Side-chain swaps in an antibody Fv against a bacterial iron-only hydrogenase system regulator

The target is a bacterial iron-only hydrogenase system regulator: MATTIAVIGIIVEDMSSTPKLNAILHEHRTKIVGRMGLPYRQRGVHVISIVIDAPTEEISALTDRVSELPGVHAKTAYSNVVTDG

The starting Fv, numbered sequentially along each chain, is: VH: EVKLVESGGGLVQPGGSLRLACATSGFTFSDYYMSWVRQPPGKALEWLGFIRNKKFKETTEYSASVKGRFTISRDNSQSSLYLQMNTLRAEDSATYYCARSSTRLLLALDYWGQGTLVTVSA VL: DIVMTQSPSSLAVSAGEKVTMNCKSSQSVLDYDGKLPYLAWYQQKPGQSPKLLIYWGSYRHSGVPDRFTGSGSGTDFALTISSVQAEDLAVYYCKQNYDSQTFGGGTKLEIK

The predicted pose of the binder on its target:
Amino acid sequence: MATTIAVIGIIVEDMSSTPKLNAILHEHRTKIVGRMGLPYRQRGVHVISIVIDAPTEEISALTDRVSELPGVHAKTAYSNVVTDG
Amino acid sequence: EVKLVESGGGLVQPGGSLRLACATSGFTFSDYYMSWVRQPPGKALEWLGFIRNKKFKETTEYSASVKGRFTISRDNSQSSLYLQMNTLRAEDSATYYCARSSTRLLLALDYWGQGTLVTVSA
Amino acid sequence: DIVMTQSPSSLAVSAGEKVTMNCKSSQSVLDYDGKLPYLAWYQQKPGQSPKLLIYWGSYRHSGVPDRFTGSGSGTDFALTISSVQAEDLAVYYCKQNYDSQTFGGGTKLEIK
């Protein structure tokens, strides 16, 4: 199955969503190849950047699930890099 | 000056209902999450639930001990928080506190009221 | 639910002594990247409502004396009072704010 490399940017404004966010990301842990987290205290948000290598459909579904949580905003930057499944 | 004042406590029979209020001043109430916490006499504190701010649609979450029996609501125009308590039991006897929290403090309760006593007995 | 266990349940010390009280959670209360604990400490003096002392595991709330220090990470947290004052007579509670918010059972501090 063909996969692609993408970056998912996540901004958390509602810190009560963190347990469910972490659980969703954990379900995809084998496809996440890197991550960065930054608690941006001055603006009251947490910023999470995820590098994921997965089928496009899985990346899109993950982005949608995360964005459904209260106070969680996600956008995905897709690359043109296609990888062998 | 941040100020929270609970009211509405009193004596109530088992199975009864009671509505507590928390009047607030000194901050922009609609920007904050608000919590209810209780303390039975001589016992530890117990968090009961919170209500989110206006931005996050004032949705609520409850502890398992009160879910289904207690309802948290707010009136942002009057800067007031409410706790509706139904189907009261003897174990609900406690001092009830309102407390302010925000997502900036990872939901820590930074200001508390003085509490109102609820006694459930025949 | 995350269970918060405080120890000791009570202690008595002389004014000027250093005390440390402990709080242990049944699971991690850190953010997923392991940096920021959803842990707060509260002080409740006799006949008074609780007062926030420490948030984010180690940050003092406004007006809290610097003799109060929060420390620890993961599941093991501590509150230290470097030189106990008579007015520190209180019950101290830890509380996790990570999931379904829960308090510990409290540590009662008495001054001999």

All structures, and every rise or fall in binding, are computed predictions that no measurement has confirmed.

(1) The light-chain swap L:D31S ranks better than the start. The aspartate lies against target H46 and hydrogen-bonds to it, whereas serine only grazes T18, N22 and H46 (target residues carry no prefix). Its neighbours respond: L:D33 takes over the bond to H46, the L:L30 backbone bonds to N22, and L:K35 meets P39. A small residue probably lets the whole CDR-L1 loop settle against the target. This mutant becomes the working design.

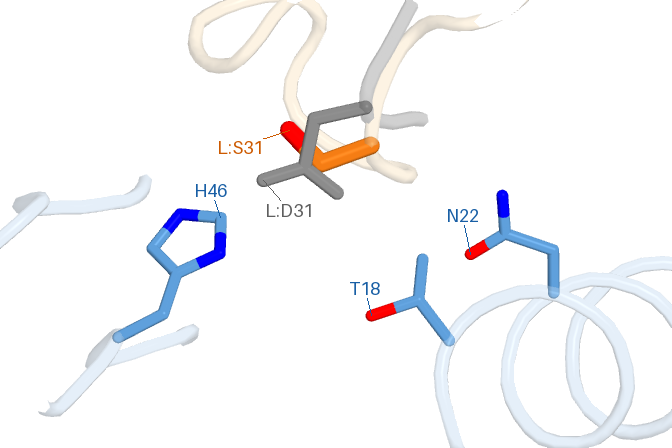
L:D31S beside T18, N22 and H46, with the old side chain in gray, the new one in orange and target residues in blue. In every panel, a dashed line is a polar contact in that particular model; the discussion ignores those that don't recur across predictions.

(2) With L:L36Y, computed binding goes down. Tyrosine touches P39 and H46 just as leucine does, but L:K35 loses its hydrogen bond to the G37 backbone and, in the heavy chain, H:T103 loses its hold on M15. The bulky ring seems to disturb other contacts without finding a new partner, and leucine stays.

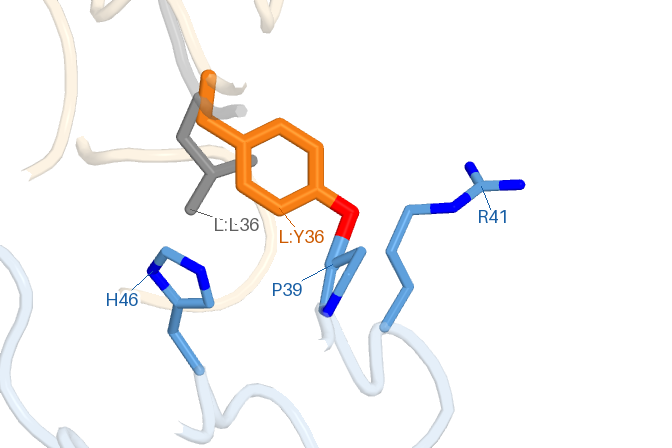
L:L36Y with target residues P39, R41 and H46.

(3) H:Y33F is expected to hurt. This CDR-H1 tyrosine hydrogen-bonds to D14, while phenylalanine makes only faint contact with D14 and S16. Since the two side chains differ by a single hydroxyl, the missing bond to the acidic D14 is the likely cost. The swap is dropped.

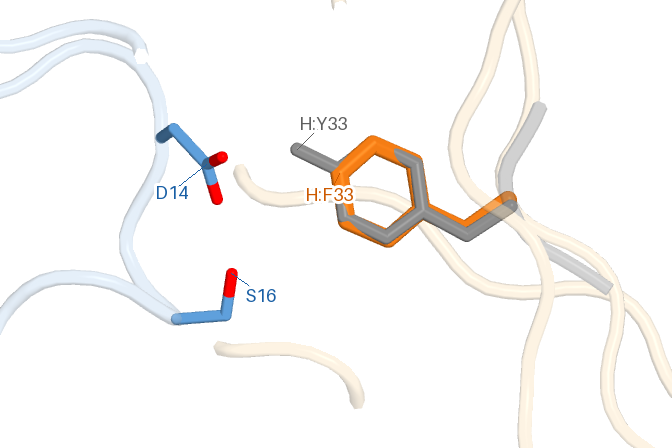
H:Y33F next to D14 and S16 of the target.

(4) The L:Y32Q mutant ranks far worse than the working design and is set aside. Glutamine keeps this position's backbone hydrogen bonds to N22 and R35 and still rests against N22, L25 and R35. However, it lacks the tyrosine's contact with I50 and its side-chain bond to R35, and the bond from H:T103 to M15 also disappears. This partly hydrophobic site apparently suits a large ring with a polar tip.

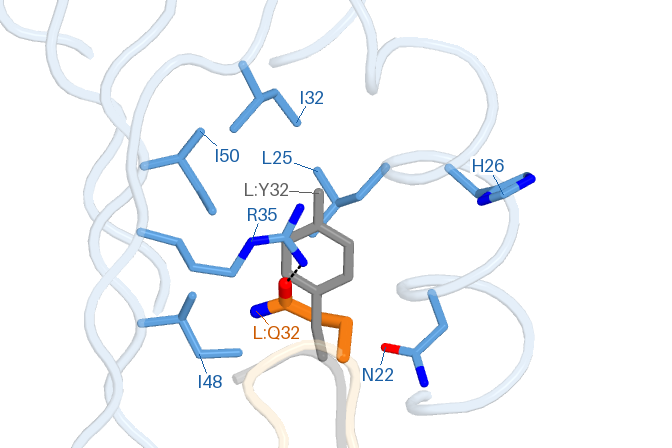
L:Y32Q among target residues including N22, L25, R35 and I50.

(5) For L:S31N + L:D99E, computed binding goes down sharply. Asparagine leans on H46, which serine hardly reaches, while glutamate in CDR-L3 preserves the aspartate's contact with P19. L:D33 loses its bond to H46, and L:K35 lets go of G37 and P39. These losses suggest that a larger residue at L:31 unsettles the loop, although the effects of the two swaps cannot be separated. Neither is kept.

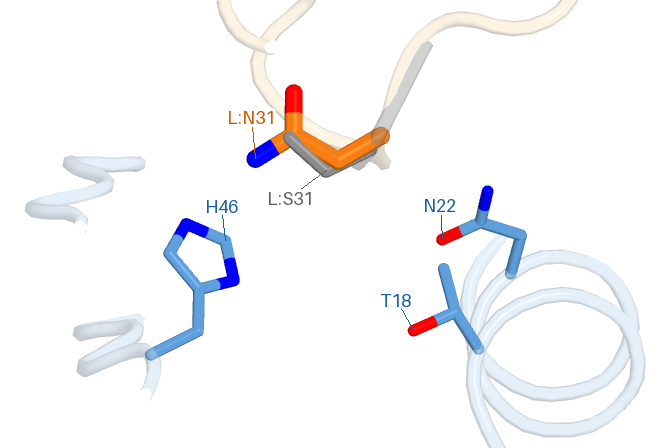
L:S31N with T18, N22 and H46 of the target.

(6) L:Y98K ranks far worse. The CDR-L3 tyrosine covers T18 and P19 on a target helix and hydrogen-bonds to N22. The lysine mutant cannot be placed reliably on the target, so its contacts are unknown, and loss of the ring's broad surface is only a plausible explanation. Tyrosine remains.

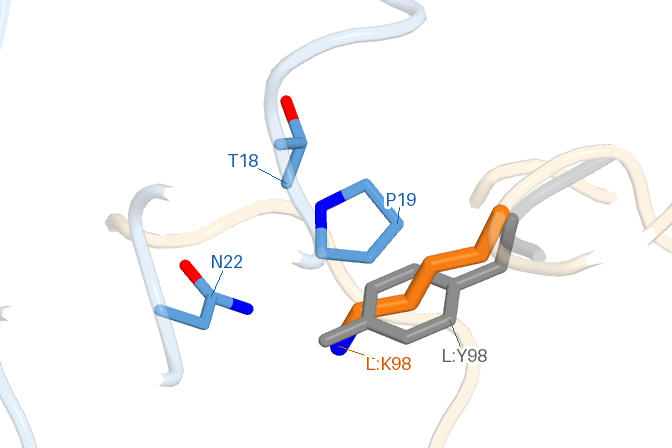
L:Y98K, superimposed on the earlier design's pose, with target T18, P19 and N22.

(7) H:F56H, in CDR-H2, is expected to hurt. Phenylalanine spans E13, D14 and G71, but histidine touches only D14. The smaller, more polar ring probably covers this patch less well, and a new contact between L:L36 and M15 evidently does not compensate. The working design is unchanged.

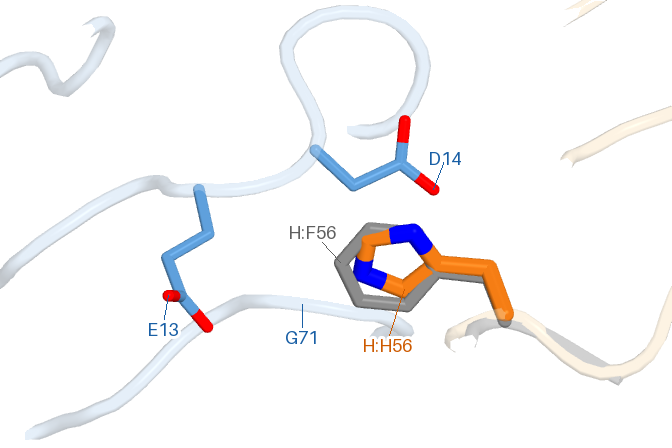
H:F56H beside target residues E13, D14 and G71.

(8) H:K55R leaves computed binding about level. Arginine preserves the lysine's salt bridge to E13 and adds some packing against that residue, with no apparent benefit. Lysine is retained.

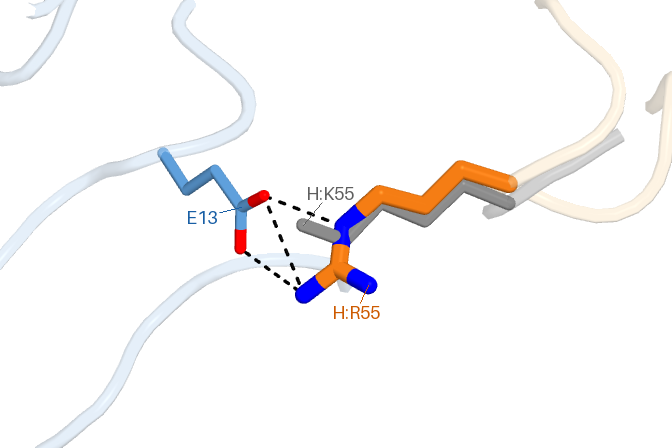
H:K55R and the target's E13.

(9) The CDR-H3 swap H:T103S ranks about the same and is not adopted. Both residues hydrogen-bond to the backbone of E13 and M15 and sit against M15. The hydroxyl they share seems sufficient, with the threonine methyl adding little.

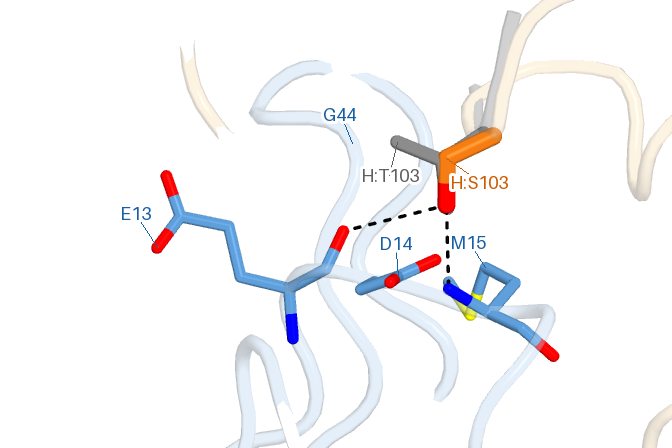
H:T103S with target residues E13, D14, M15 and G44.

(10) Together, H:K55R + H:F56L rank worse and are discarded. Arginine again pairs with E13 and lies against it, while leucine keeps D14 but gives up the ring's contacts with E13 and G71. Because H:K55R alone is neutral, suspicion falls on the leucine.

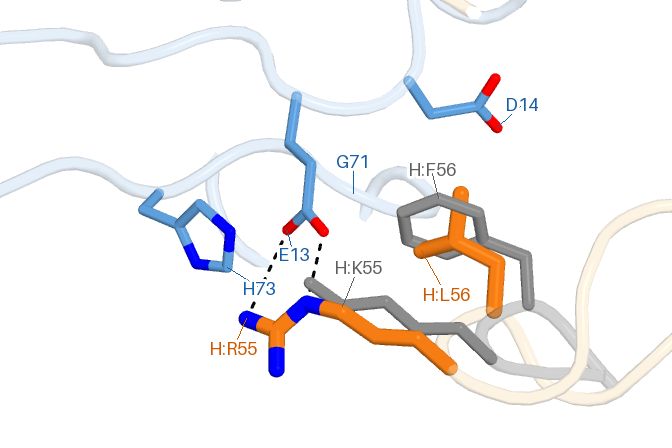
H:K55R + H:F56L near E13, D14, G71 and H73 of the target.

(11) With H:F56L alone, computed binding also goes down. Contact again shrinks to D14, which supports leucine as the cause of the pair's decline. Neither an aliphatic side chain nor a smaller ring replaces phenylalanine, so its broad, flat face probably matters. It stays in the working design.

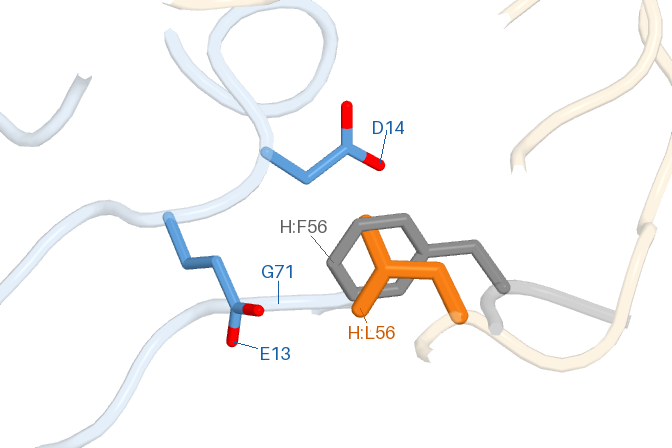
H:F56L with target E13, D14 and G71.

(12) L:D33W is expected to hurt greatly. Aspartate touches G37 and hydrogen-bonds to H46. Tryptophan reaches L25, G37 and I48 and forms a backbone-to-backbone bond with G37, but forfeits the bond to H46. Around it, L:L30 loses N22, L:Y32 loses I50 and L:K35 loses P39. The added hydrophobic contact appears to come at the expense of the rest of the loop, and the swap is rejected.

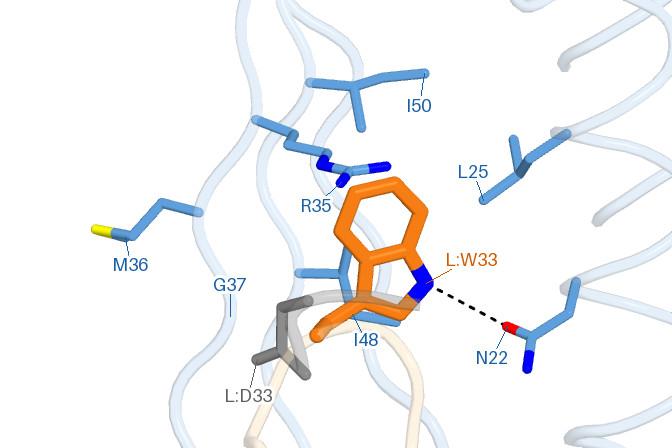
L:D33W among target residues including L25, G37 and I48.

(13) The H:T103Q + L:L36M mutant ranks better. Glutamine keeps the threonine's packing and backbone bond at M15, drops the bond to E13 and reaches G44. Methionine retains the leucine's contacts with P39 and H46 and adds M15. Elsewhere, H:L107 also meets M15 and L:Y59 bonds to R41, while bonds from H:R104 to Q42 and from L:Y55 to R41 are lost. Fuller enclosure of the hydrophobic M15 may explain the gain, though neither swap can be credited alone. Both enter the working design.

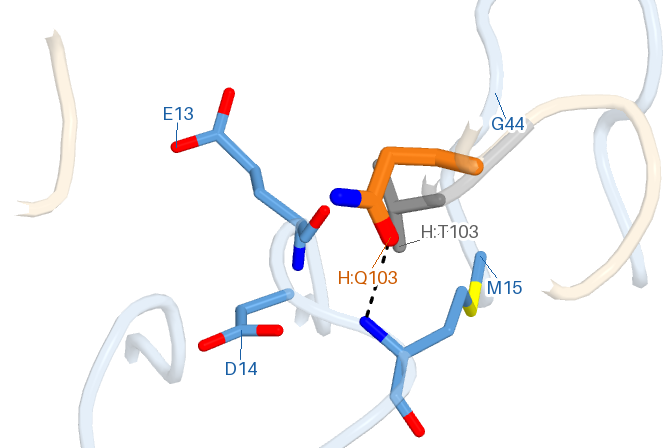
H:T103Q beside E13, D14, M15 and G44 of the target.

(14) L:Y59D, in CDR-L2, is expected to help. Tyrosine lies against R41 and hydrogen-bonds to it, whereas aspartate forms a salt bridge, and L:Y32 additionally reaches I48. The positively charged arginine seems better served by an opposite charge than by a neutral ring. This swap is carried forward.

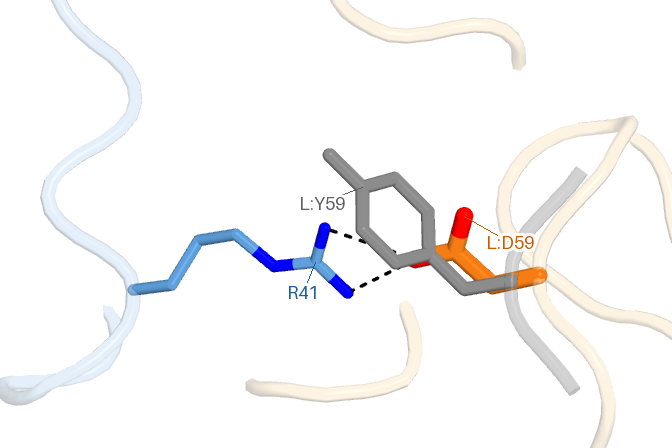
L:Y59D and target residue R41.

(15) With L:L30D, computed binding goes down, so leucine stays. Both residues bond to N22 through their backbone, and the only contact lost is between L:Y32 and I48. Direct contacts explain little here, but the leucine may support the shape of CDR-L1.

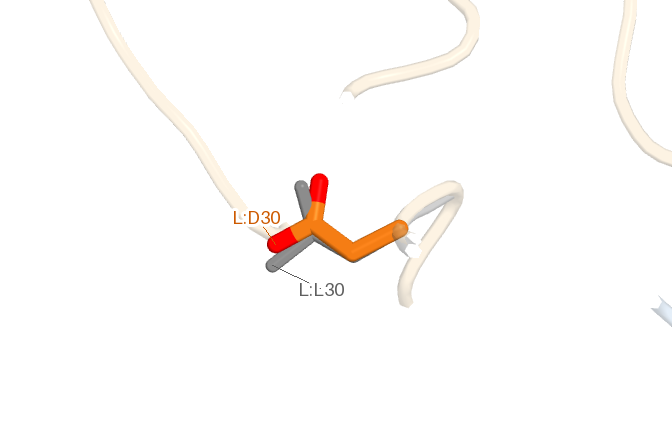
L:L30D, with no target residue near enough to be drawn.

(16) H:K55H ranks about level with the working design and is not taken up. Histidine scarcely reaches E13, and the lysine's salt bridge is gone. Together with the neutral arginine mutant, this suggests that the bridge contributes little.

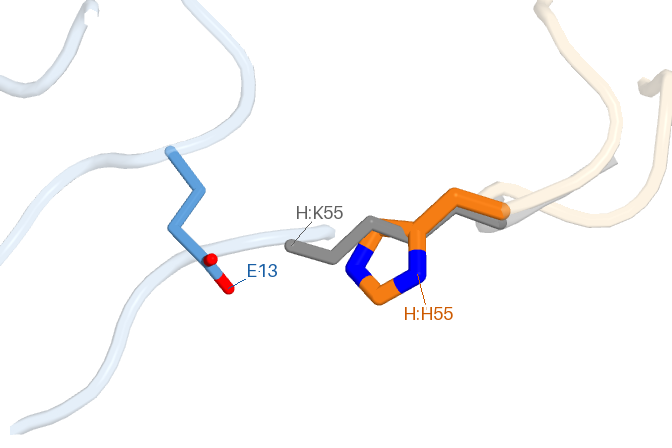
H:K55H with E13 of the target.

The best design overall carries L:D31S + H:T103Q + L:L36M + L:Y59D. It ranks far better than the start, and its interface is predicted with confidence. Its sequence is: VH: EVKLVESGGGLVQPGGSLRLACATSGFTFSDYYMSWVRQPPGKALEWLGFIRNKKFKETTEYSASVKGRFTISRDNSQSSLYLQMNTLRAEDSATYYCARSSQRLLLALDYWGQGTLVTVSA VL: DIVMTQSPSSLAVSAGEKVTMNCKSSQSVLSYDGKMPYLAWYQQKPGQSPKLLIYWGSDRHSGVPDRFTGSGSGTDFALTISSVQAEDLAVYYCKQNYDSQTFGGGTKLEIK

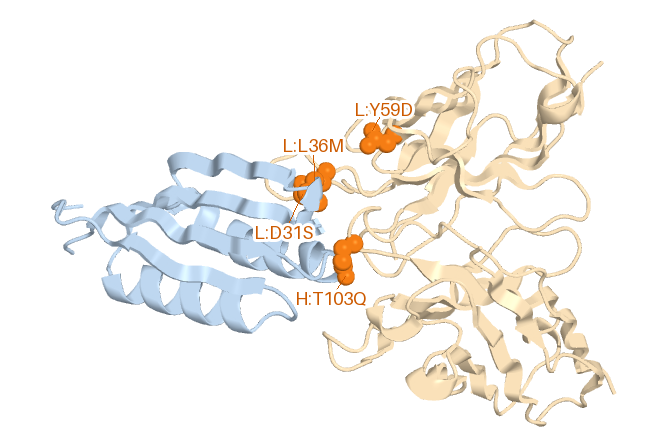
The final complex, with the target in pale blue, the binder in pale orange and side chains that differ from the start as orange spheres.

Against this target, the predictions favor a closely fitted CDR-L1. That means tyrosine at L:32 to cover L25, I48 and I50 while bonding to R35, a small serine at L:31, aspartate at L:33 for H46, and leucine at L:30. Tyrosine at L:98 appears to suit the helix bearing T18, P19 and N22. Around D14, the preference is for a tyrosine hydroxyl at H:33 and a phenyl ring at H:56. Long, flexible glutamine at H:103 and methionine at L:36 are favored as a pair around M15, and R41 is best matched by an acid at L:59, whereas the charge at H:55 seems dispensable. The changes to avoid are bulky aromatics at L:33 or L:36, loss of the rings at L:32, L:98 or H:56, an acid at L:30 and, probably, a larger side chain at L:31.